# Substitutions in a minibinder against mitochondrial manganese superoxide dismutase

The binder covers a largely helical surface of an ecdysozoan mitochondrial manganese superoxide dismutase, together with nearby loops and the target's N-terminal segment. This surface mixes aromatic and aliphatic side chains with histidines and charged groups.

Target sequence: MFVARKISPNCKPGVRGKHTLPKLPYDYAALEPIICREIMELHHQKHHQTYVNNLNAAEEQLEEAKSKSDTTKLIQLAPALRFNGGGHINHTIFWQNLSPNKTQPSDDLKKAIESQWKSLEEFKKELTTLTVAVQGSGWGWLGFNKKSGKLQLAALPNQDPLEASTGLIPLFGIDVWEHAYYLQYKNVRPSYVEAIWDIANWDDISCRFQEAKKLGC

Starting binder, 67 residues: QKELTEEHYKDLAELVEDLGGYPHVFKERVERAKAEGADLREMIRDMFSRFLPLTPQQIEEILDEVF

Predicted structure:
């Protein structure tokens, strides 16, 4: 039996009552010309759906392993939970972090950014540089540190979820897996990251900032 | 290094498509690696880790069965 068939996407659409693929808040073509329709269709319908399916399957196995007190299986499941759970979390944020409509940061968010960076433009440049520099697959993040009350940047590998990995509350994430841009931008990751700022959903980012500040101690 | 059989090559291209990758990009990179004498296993590992929703362990399991 060929291994490729063992790991092809499960035909069953998500286990009932657990995780499901969230609807996009806009049409698949709505982010053109920044992200083409074909990328959005594959990224949402195939990649995100696969993270959901595999997360549900891993959680079923987790419940079984817990019922048997099978600690070895629990440990073996951890990478699948991190990868597929992170993929689901990250892409759920990603769709909401983007908008076909022009938006601007709230006054509160803009002031916070400018207090930590010289200007909004210097902030974008710093996050762009960090994100482009990710080796291999990963994400560049703007997060909120609830202990310090400050904004922070982070680069994370693969699908590592920001909060579970660092404690930072995710505000804005830029996906730099090649599946996010290659069909349109080929090997020119910097062009993709520079372009994505034109579709950043500052309303969503600002809302996440306000919610994150409520968690600050 | 072991050769990639035609049957495995077709099955990998189907996997790439099924997982939302780009079969034409996969085929182009395979042919370029062959032409340059590059390590085909390493090229596929790298490509799959950049495009496909597979864990590193899943990628190694595929490579072990194909090569």
């Amino acid at each position: 039996m060929f291994v490729a068939r063992k790991i092809s996407p499960n035909c069953k659409p998500g286990v009932r009552g657990k995780h499901t693929l969230p609807k996009l808040p806009y049409d698949y073509a709505a982010l053109e010309p920044i992200i083409c329709r074909e990328i959005m269709e594959l990224h949402h319908q195939k990649h995100h759906q696969t993270y959901v399916n595999n997360l549900n399957a891993a959680e079923e196995q987790l419940e079984e392993a817990k019922s048997k007190s099978d600690t070895t299986k629990l440990i073996q499941l951890a990478p699948a939970l991190r990868f597929n759970g992170g993929g689901h979390i990250n892409h759920t944020i990603f769709w909401q972090n983007l908008s076909p409509n022009k938006t601007q940061p709230s006054d509160d968010l803009k002031k916070a950014i400018e207090s930590q960076w010289k200007s909004l433009e210097e902030f974008k440049k710093e996050l762009t540089t960090l994100t482009v520099a990710v080796q291999g697959s990963g994400w560049g993040w703007l997060g909120f540190n609830k202990k310090s009350g400050k904004l922070q940047l982070a680069a994370l590998p693969n699908q590592d979820p920001l909060e579970a990995s660092t404690g930072l509350i995710p505000l804005f994430g830029i996906d730099v897996w090649e599946h996010a841009y290659y069909l349109q931008y080929k090997n020119v990751r910097p062009s993709y990251v520079e372009a994505i700022w034109d579709i950043a959903n500052w309303d969503d980012i600002s809302c996440r900032f306000q919610e994150a500040k409520k968690l600050g101690c | 290094q072991k050769e990639l059989t035609e049957e495995h090559y077709k099955d990998l291209a189907e996997l790439v498509e099924d997982l939302g990758g780009y079969p034409h990009v996969f085929k182009e990179r395979v042919e370029r690696a062959k032409a340059e004498g590059a390590d085909l296993r390493e090229m596929i590992r790298d490509m799959f880790s950049r495009f496909l929703p597979l864990t590193p362990q899943q990628i190694e399991e595929i490579l072990d069965e194909v090569f």

All structures and binding outcomes here are computed predictions, not assay measurements. Each round modifies the parent, meaning the best design so far.

## Round 1: D11E/R50K

Binder Asp11, in helix 1, has no steady target contact. Binder Arg50, in helix 3, lies against target Glu178, forms a salt bridge with it, and makes backbone-to-backbone hydrogen bonds with Glu178 and His179.

In the D11E/R50K variant, the predicted interaction is greatly weakened. No reliable pose emerges, so contacts cannot explain the loss, and neither substitution can be singled out. The parent stays.

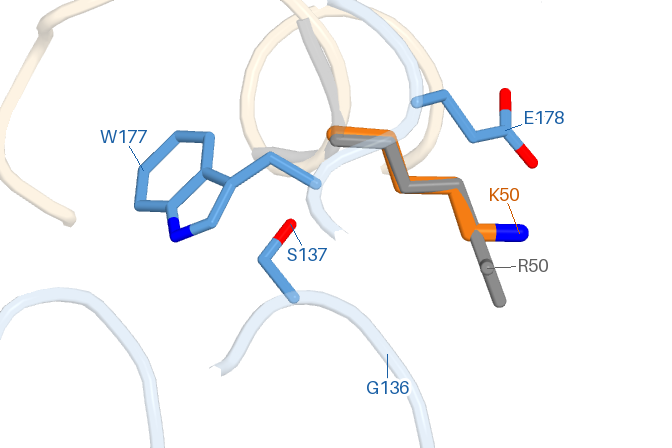
R50K near target Ser137, Trp177 and Glu178, with the old side chain gray, the new one orange and target residues blue. Only one of the repeated predictions is pictured each time, with dashes for its possible hydrogen bonds; the discussion ignores those that don't recur across predictions.

## Round 2: D11E/T55S

The substitution at binder Asp11 is now paired with one at Thr55, a loop residue resting on target Phe83.

Predicted binding under D11E/T55S is improved, and this variant becomes the parent. Glu11 reaches target Phe2, Ser55 keeps the Phe83 contact, and binder Pro53 gains target His47, while binder Phe51 loses its hydrogen bond to His47 and its packing against His179. Glutamate's extra reach may help, but the two substitutions are not separated.

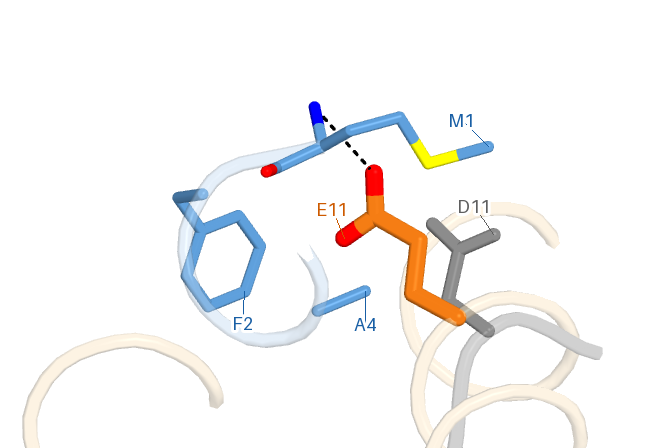
D11E near target Met1, Phe2 and Ala4.

## Round 3: F51N

Binder Phe51, in helix 3, lies against target Glu178 and Tyr182, and its backbone hydrogen-bonds to His179.

If F51N were made, binding would be expected to suffer severely. Asn51 hydrogen-bonds to target Glu178 and, through its backbone, to His47 and His179. The ring's packing disappears, however, as do the links from binder Arg50 to target His179 and binder Val66 to target Phe2. Added polar bonds apparently cannot replace a broad aromatic face, and Phe51 is kept.

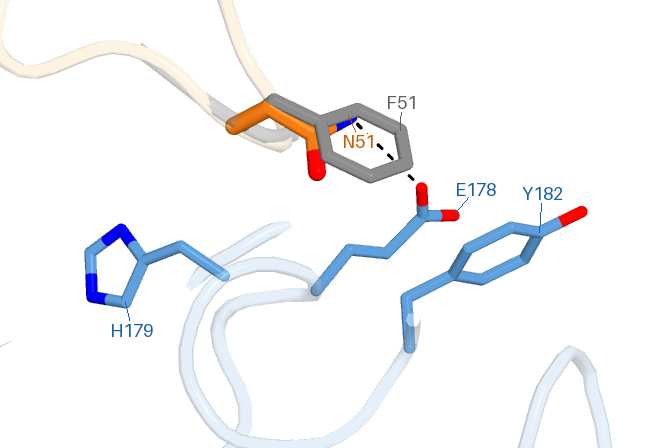
F51N beside target Glu178, His179 and Tyr182.

## Round 4: R50K

Binder Arg50, with its salt bridge to target Glu178 and backbone bonds to Glu178 and His179, now changes alone.

In the R50K variant, the modelled interaction is much weaker, so the parent stands. Lysine preserves all those contacts, and only the distant contact of binder Val66 with target Phe2 is lost. The local contacts do not explain the drop, but conserving charge is evidently no guarantee.

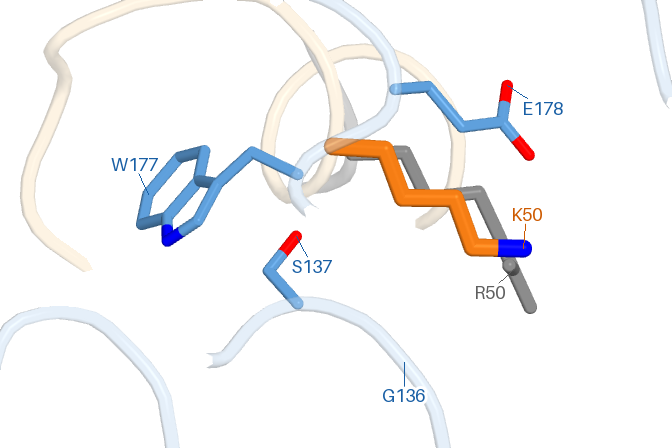
R50K beside target Gly136, Ser137, Trp177 and Glu178.

## Round 5: K10R/R50G

Binder Lys10, in helix 1, has no steady partner on the target, while Arg50 engages target Glu178 through both side chain and backbone.

Computed binding under K10R/R50G is improved, and both substitutions carry forward. Arg10 makes no lasting contact. Gly50 gives up the salt bridge and packing but keeps the backbone bonds to target Glu178 and His179. The salt bridge thus seems dispensable. Glycine may let the backbone settle more easily, although a contribution from Arg10 cannot be excluded.

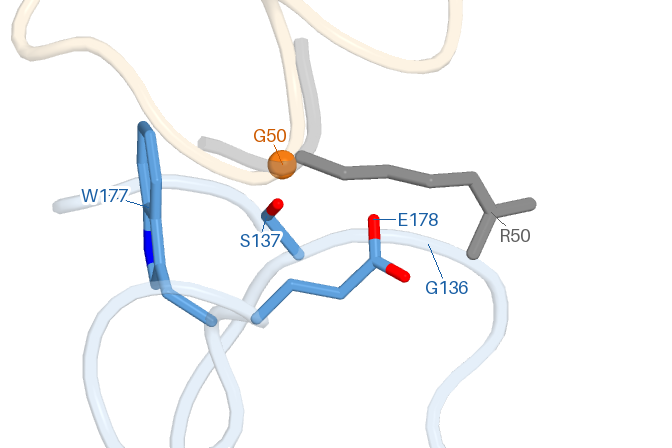
R50G near target Ser137, Trp177 and Glu178.

## Round 6: D18L/L54V

Binder Asp18, in helix 1, touches target Pro9, and binder Leu54, in a loop, touches target Ile7.

With D18L/L54V, binding would be expected to fall sharply, so the parent is retained. Neither new residue holds a steady contact. Valine may be too short to reach target Ile7, though either substitution could be responsible.

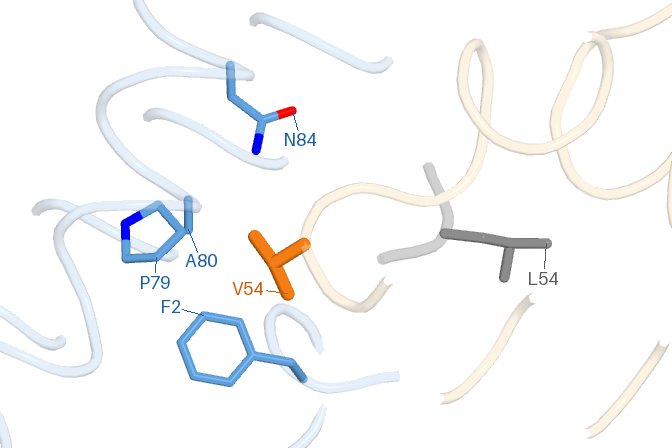
L54V with the old binder laid onto the new pose, near target Phe2, Pro79, Ala80 and Asn84.

## Round 7: L19R/L54Y

Binder Leu19, in helix 1, rests on target Pro9, and binder Leu54 on target Ile7.

In the L19R/L54Y variant, the predicted interaction is far weaker, and the pair is dropped. The complex has no dependable pose to inspect. A charge or a bulkier ring could plausibly disrupt this nonpolar patch.

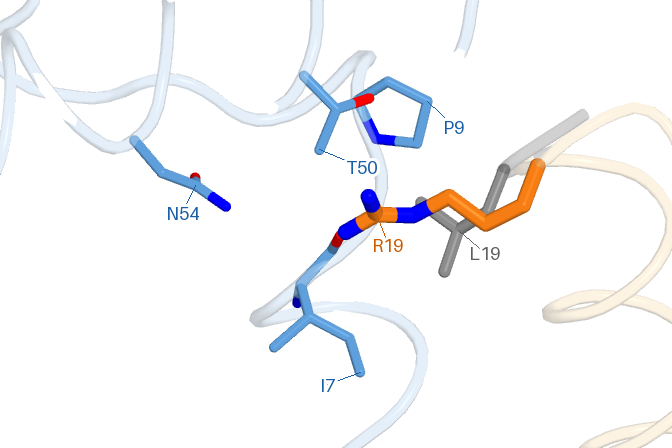
L19R laid onto the parent's pose, near target Ile7, Pro9, Thr50 and Asn54.

## Round 8: F51M

In this parent, binder Phe51 sits against target Glu178 and Tyr182, with backbone hydrogen bonds to His47 and His179.

Predicted binding under F51M is heavily impaired, and Phe51 stays. Methionine keeps the same partners, so the contacts alone give no explanation. A flexible chain may fit here less well than a flat, rigid ring.

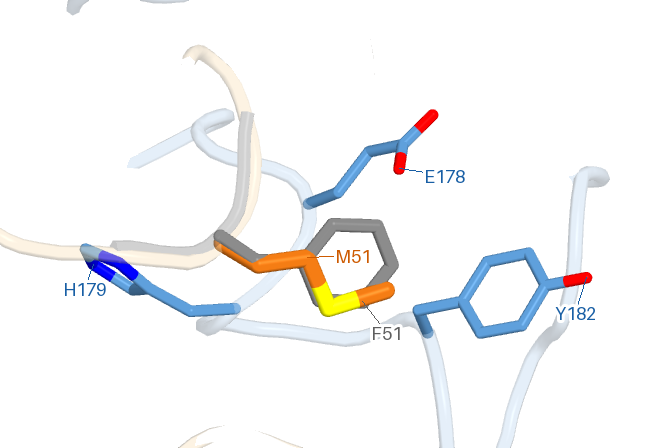
F51M beside target Glu178, His179 and Tyr182.

## Round 9: G50D/P53Q

Binder Gly50 bonds to the backbone of target Glu178 and His179. Binder Pro53, in the following loop, nestles against target His47, Thr50 and Tyr51.

If G50D/P53Q were made, binding is predicted to be badly compromised, so neither is kept. Asp50 loses the His179 bond and puts negative charge against target Glu178. Gln53 keeps proline's partners and adds hydrogen bonds to target His47 and Thr50. Charge repulsion, a looser loop or both may outweigh those additions.

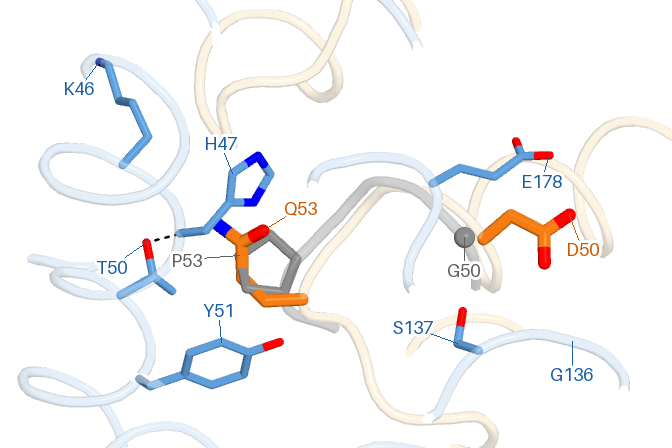
G50D and P53Q among target His47, Thr50, Tyr51, Ser137 and Glu178.

## Round 10: K27R

Binder Lys27, in helix 2, makes no steady contact with the target.

In the K27R variant, the computed interaction is essentially preserved. Arginine also finds no partner, which probably explains the neutral result. The parent keeps Lys27.

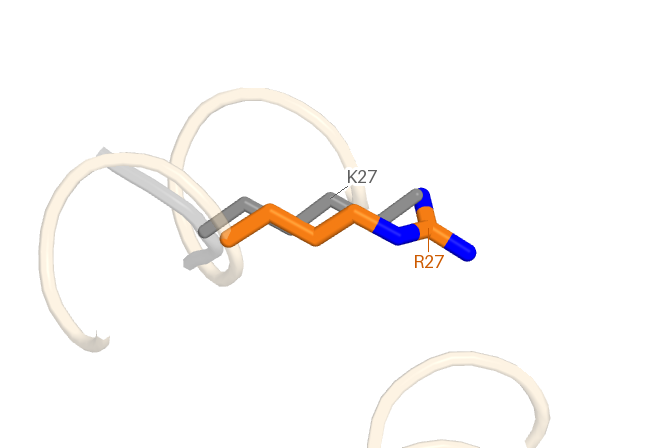
K27R, with no target residue near enough to draw.

## Round 11: E11D/S55L

Binder Glu11 touches target Phe2, and binder Ser55 touches target Phe83.

Modelled binding under E11D/S55L is strongly impaired, leaving the parent in place. Asp11 loses its contact, Leu55 spreads across target Pro79, Ala80 and Phe83, and binder Pro53 loses target His47. Leucine's bulk may displace the loop, but the shortening at position 11 may also matter.

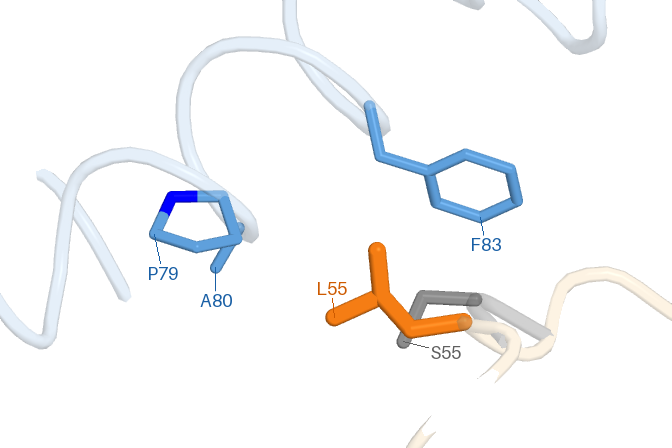
S55L beside target Pro79, Ala80 and Phe83.

## Round 12: Y22L

Binder Tyr22, in the loop after helix 1, lies on target Leu42 and Leu183.

With Y22L, binding would be expected to stay about the same, and the parent is unchanged. Leu22 retains only Leu183, while binder Glu65 gains a salt bridge to target Lys6. Either the ring contributes little or the new bridge offsets its loss.

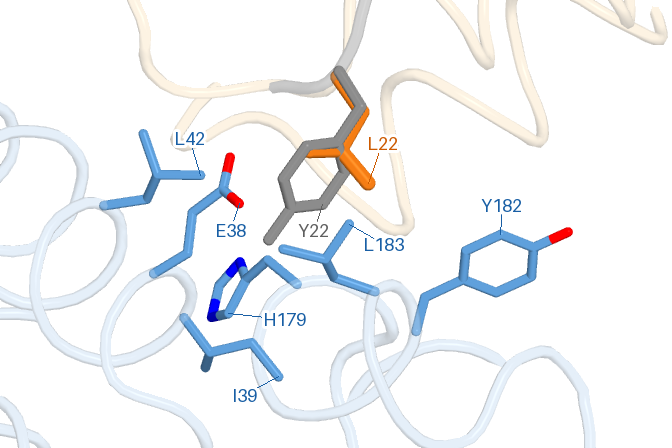
Y22L near target Ile39, Leu42, Tyr182 and Leu183.

## Round 13: P56D/E65F

In binder helix 4, Pro56 only grazes target Asn158, and Glu65 brushes target Met1 and Val3.

In the P56D/E65F variant, the predicted interaction is greatly weakened, and both are discarded. Asp56 remains marginal and Phe65 meets target Phe2, which does not account for the loss. An effect on the helix itself is possible.

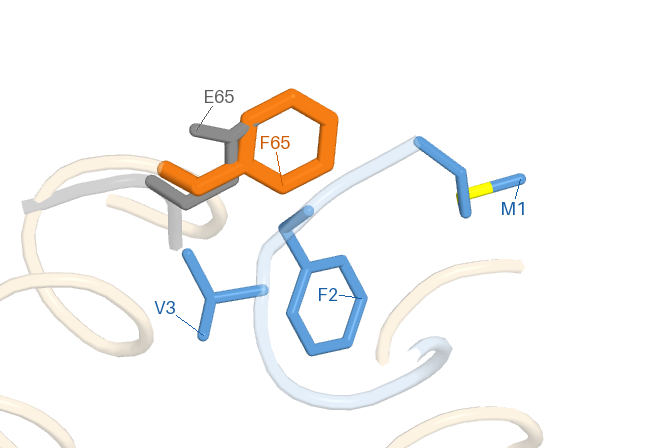
E65F near target Met1, Phe2 and Val3.

## Round 14: D18V/L54F

Binder Asp18 and Leu54 contact target Pro9 and Ile7, respectively.

Computed binding under D18V/L54F is severely impaired, so the parent stays. No trustworthy pose is available to explain why. Leucine's shape may suit position 54, but every replacement there has come with a second substitution.

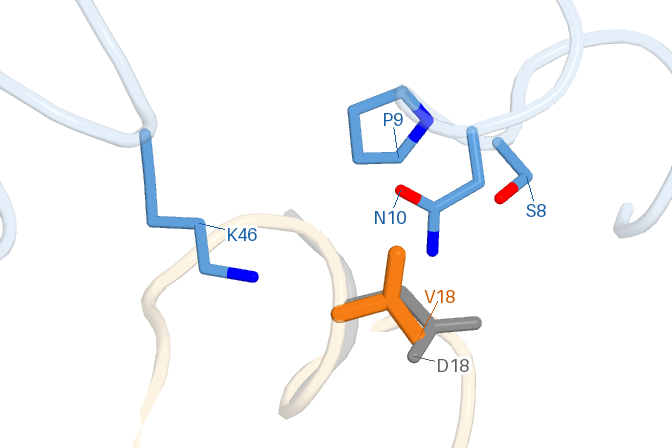
D18V laid onto the parent's pose, near target Ser8, Pro9, Asn10 and Lys46.

## Round 15: F51H

Binder Phe51 presses its ring against target Glu178 and Tyr182 while its backbone bonds to His47 and His179.

If F51H were made, binding would be expected to weaken, though less drastically than with asparagine or methionine. His51 keeps the packing and hydrogen-bonds to target Glu178, but loses both backbone bonds. Its smaller, polar ring seems only a partial stand-in, and Phe51 remains.

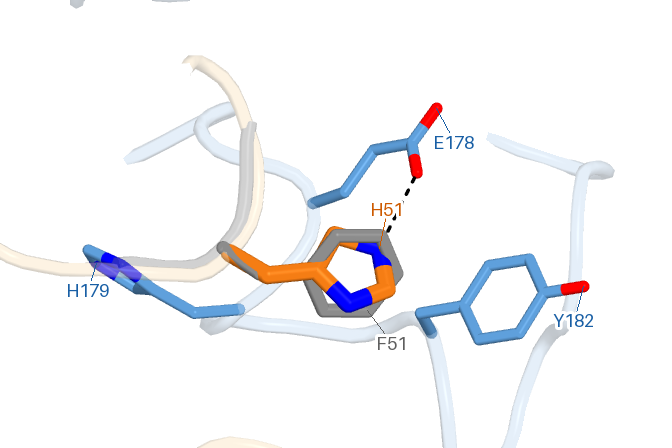
F51H beside target Glu178, His179 and Tyr182.

## Round 16: V25I

Binder Val25, in helix 2, sits against target Tyr182.

In the V25I variant, the predicted interaction is strengthened, and the substitution is kept. Ile25 touches the same tyrosine. Its extra carbon probably fills the space beside the ring better while preserving valine's branching.

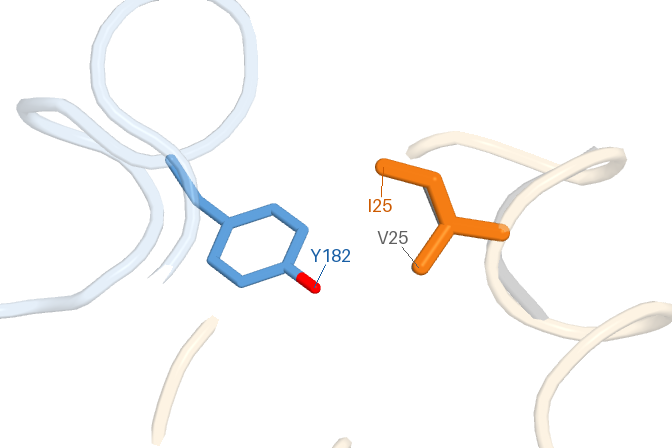
V25I beside target Tyr182.

## What the target wants from a binder

The best design carries K10R/D11E/V25I/R50G/T55S and is predicted to bind far better than the starting binder, with a confidently modelled interface.

Final sequence: QKELTEEHYRELAELVEDLGGYPHIFKERVERAKAEGADLREMIRDMFSGFLPLSPQQIEEILDEVF

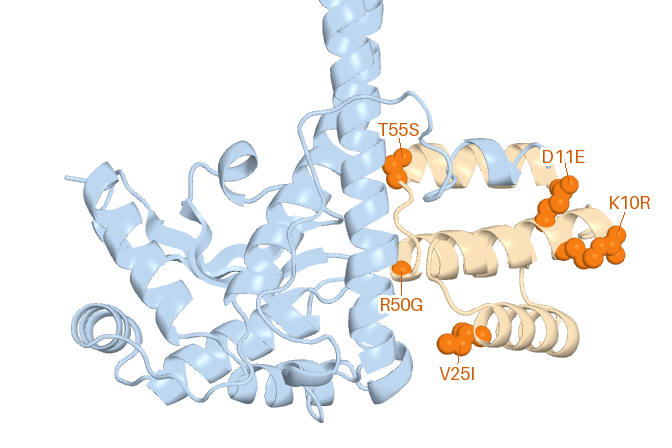
The whole final complex, with the target pale blue, the binder pale orange and side chains that differ from the start as orange spheres.

The predictions favor close nonpolar packing around target Tyr182, supplied by phenylalanine at binder position 51 and isoleucine at 25. Both preferences rest on single substitutions. At binder position 50 they favor backbone pairing with target Glu178 and His179, for which glycine suffices, while binder Arg29, never varied, supplies a salt bridge to Glu178.

Evidence from paired substitutions is less direct. It favors a binder loop with Pro53 against target His47, Thr50 and Tyr51, Leu54 against target Ile7, and a small residue such as Ser55 against target Phe83. It also supports keeping binder Glu11, Asp18 and Leu19 along the target's N-terminal segment. Binder position 22 tolerates leucine, and 27 tolerates arginine.

The predictions argue most clearly against replacing binder Phe51 or placing lysine at 50. More tentatively, they disfavor aspartate beside target Glu178, arginine at binder position 19, bulk at 55, reshaping 53 or 54, and the P56D/E65F pair.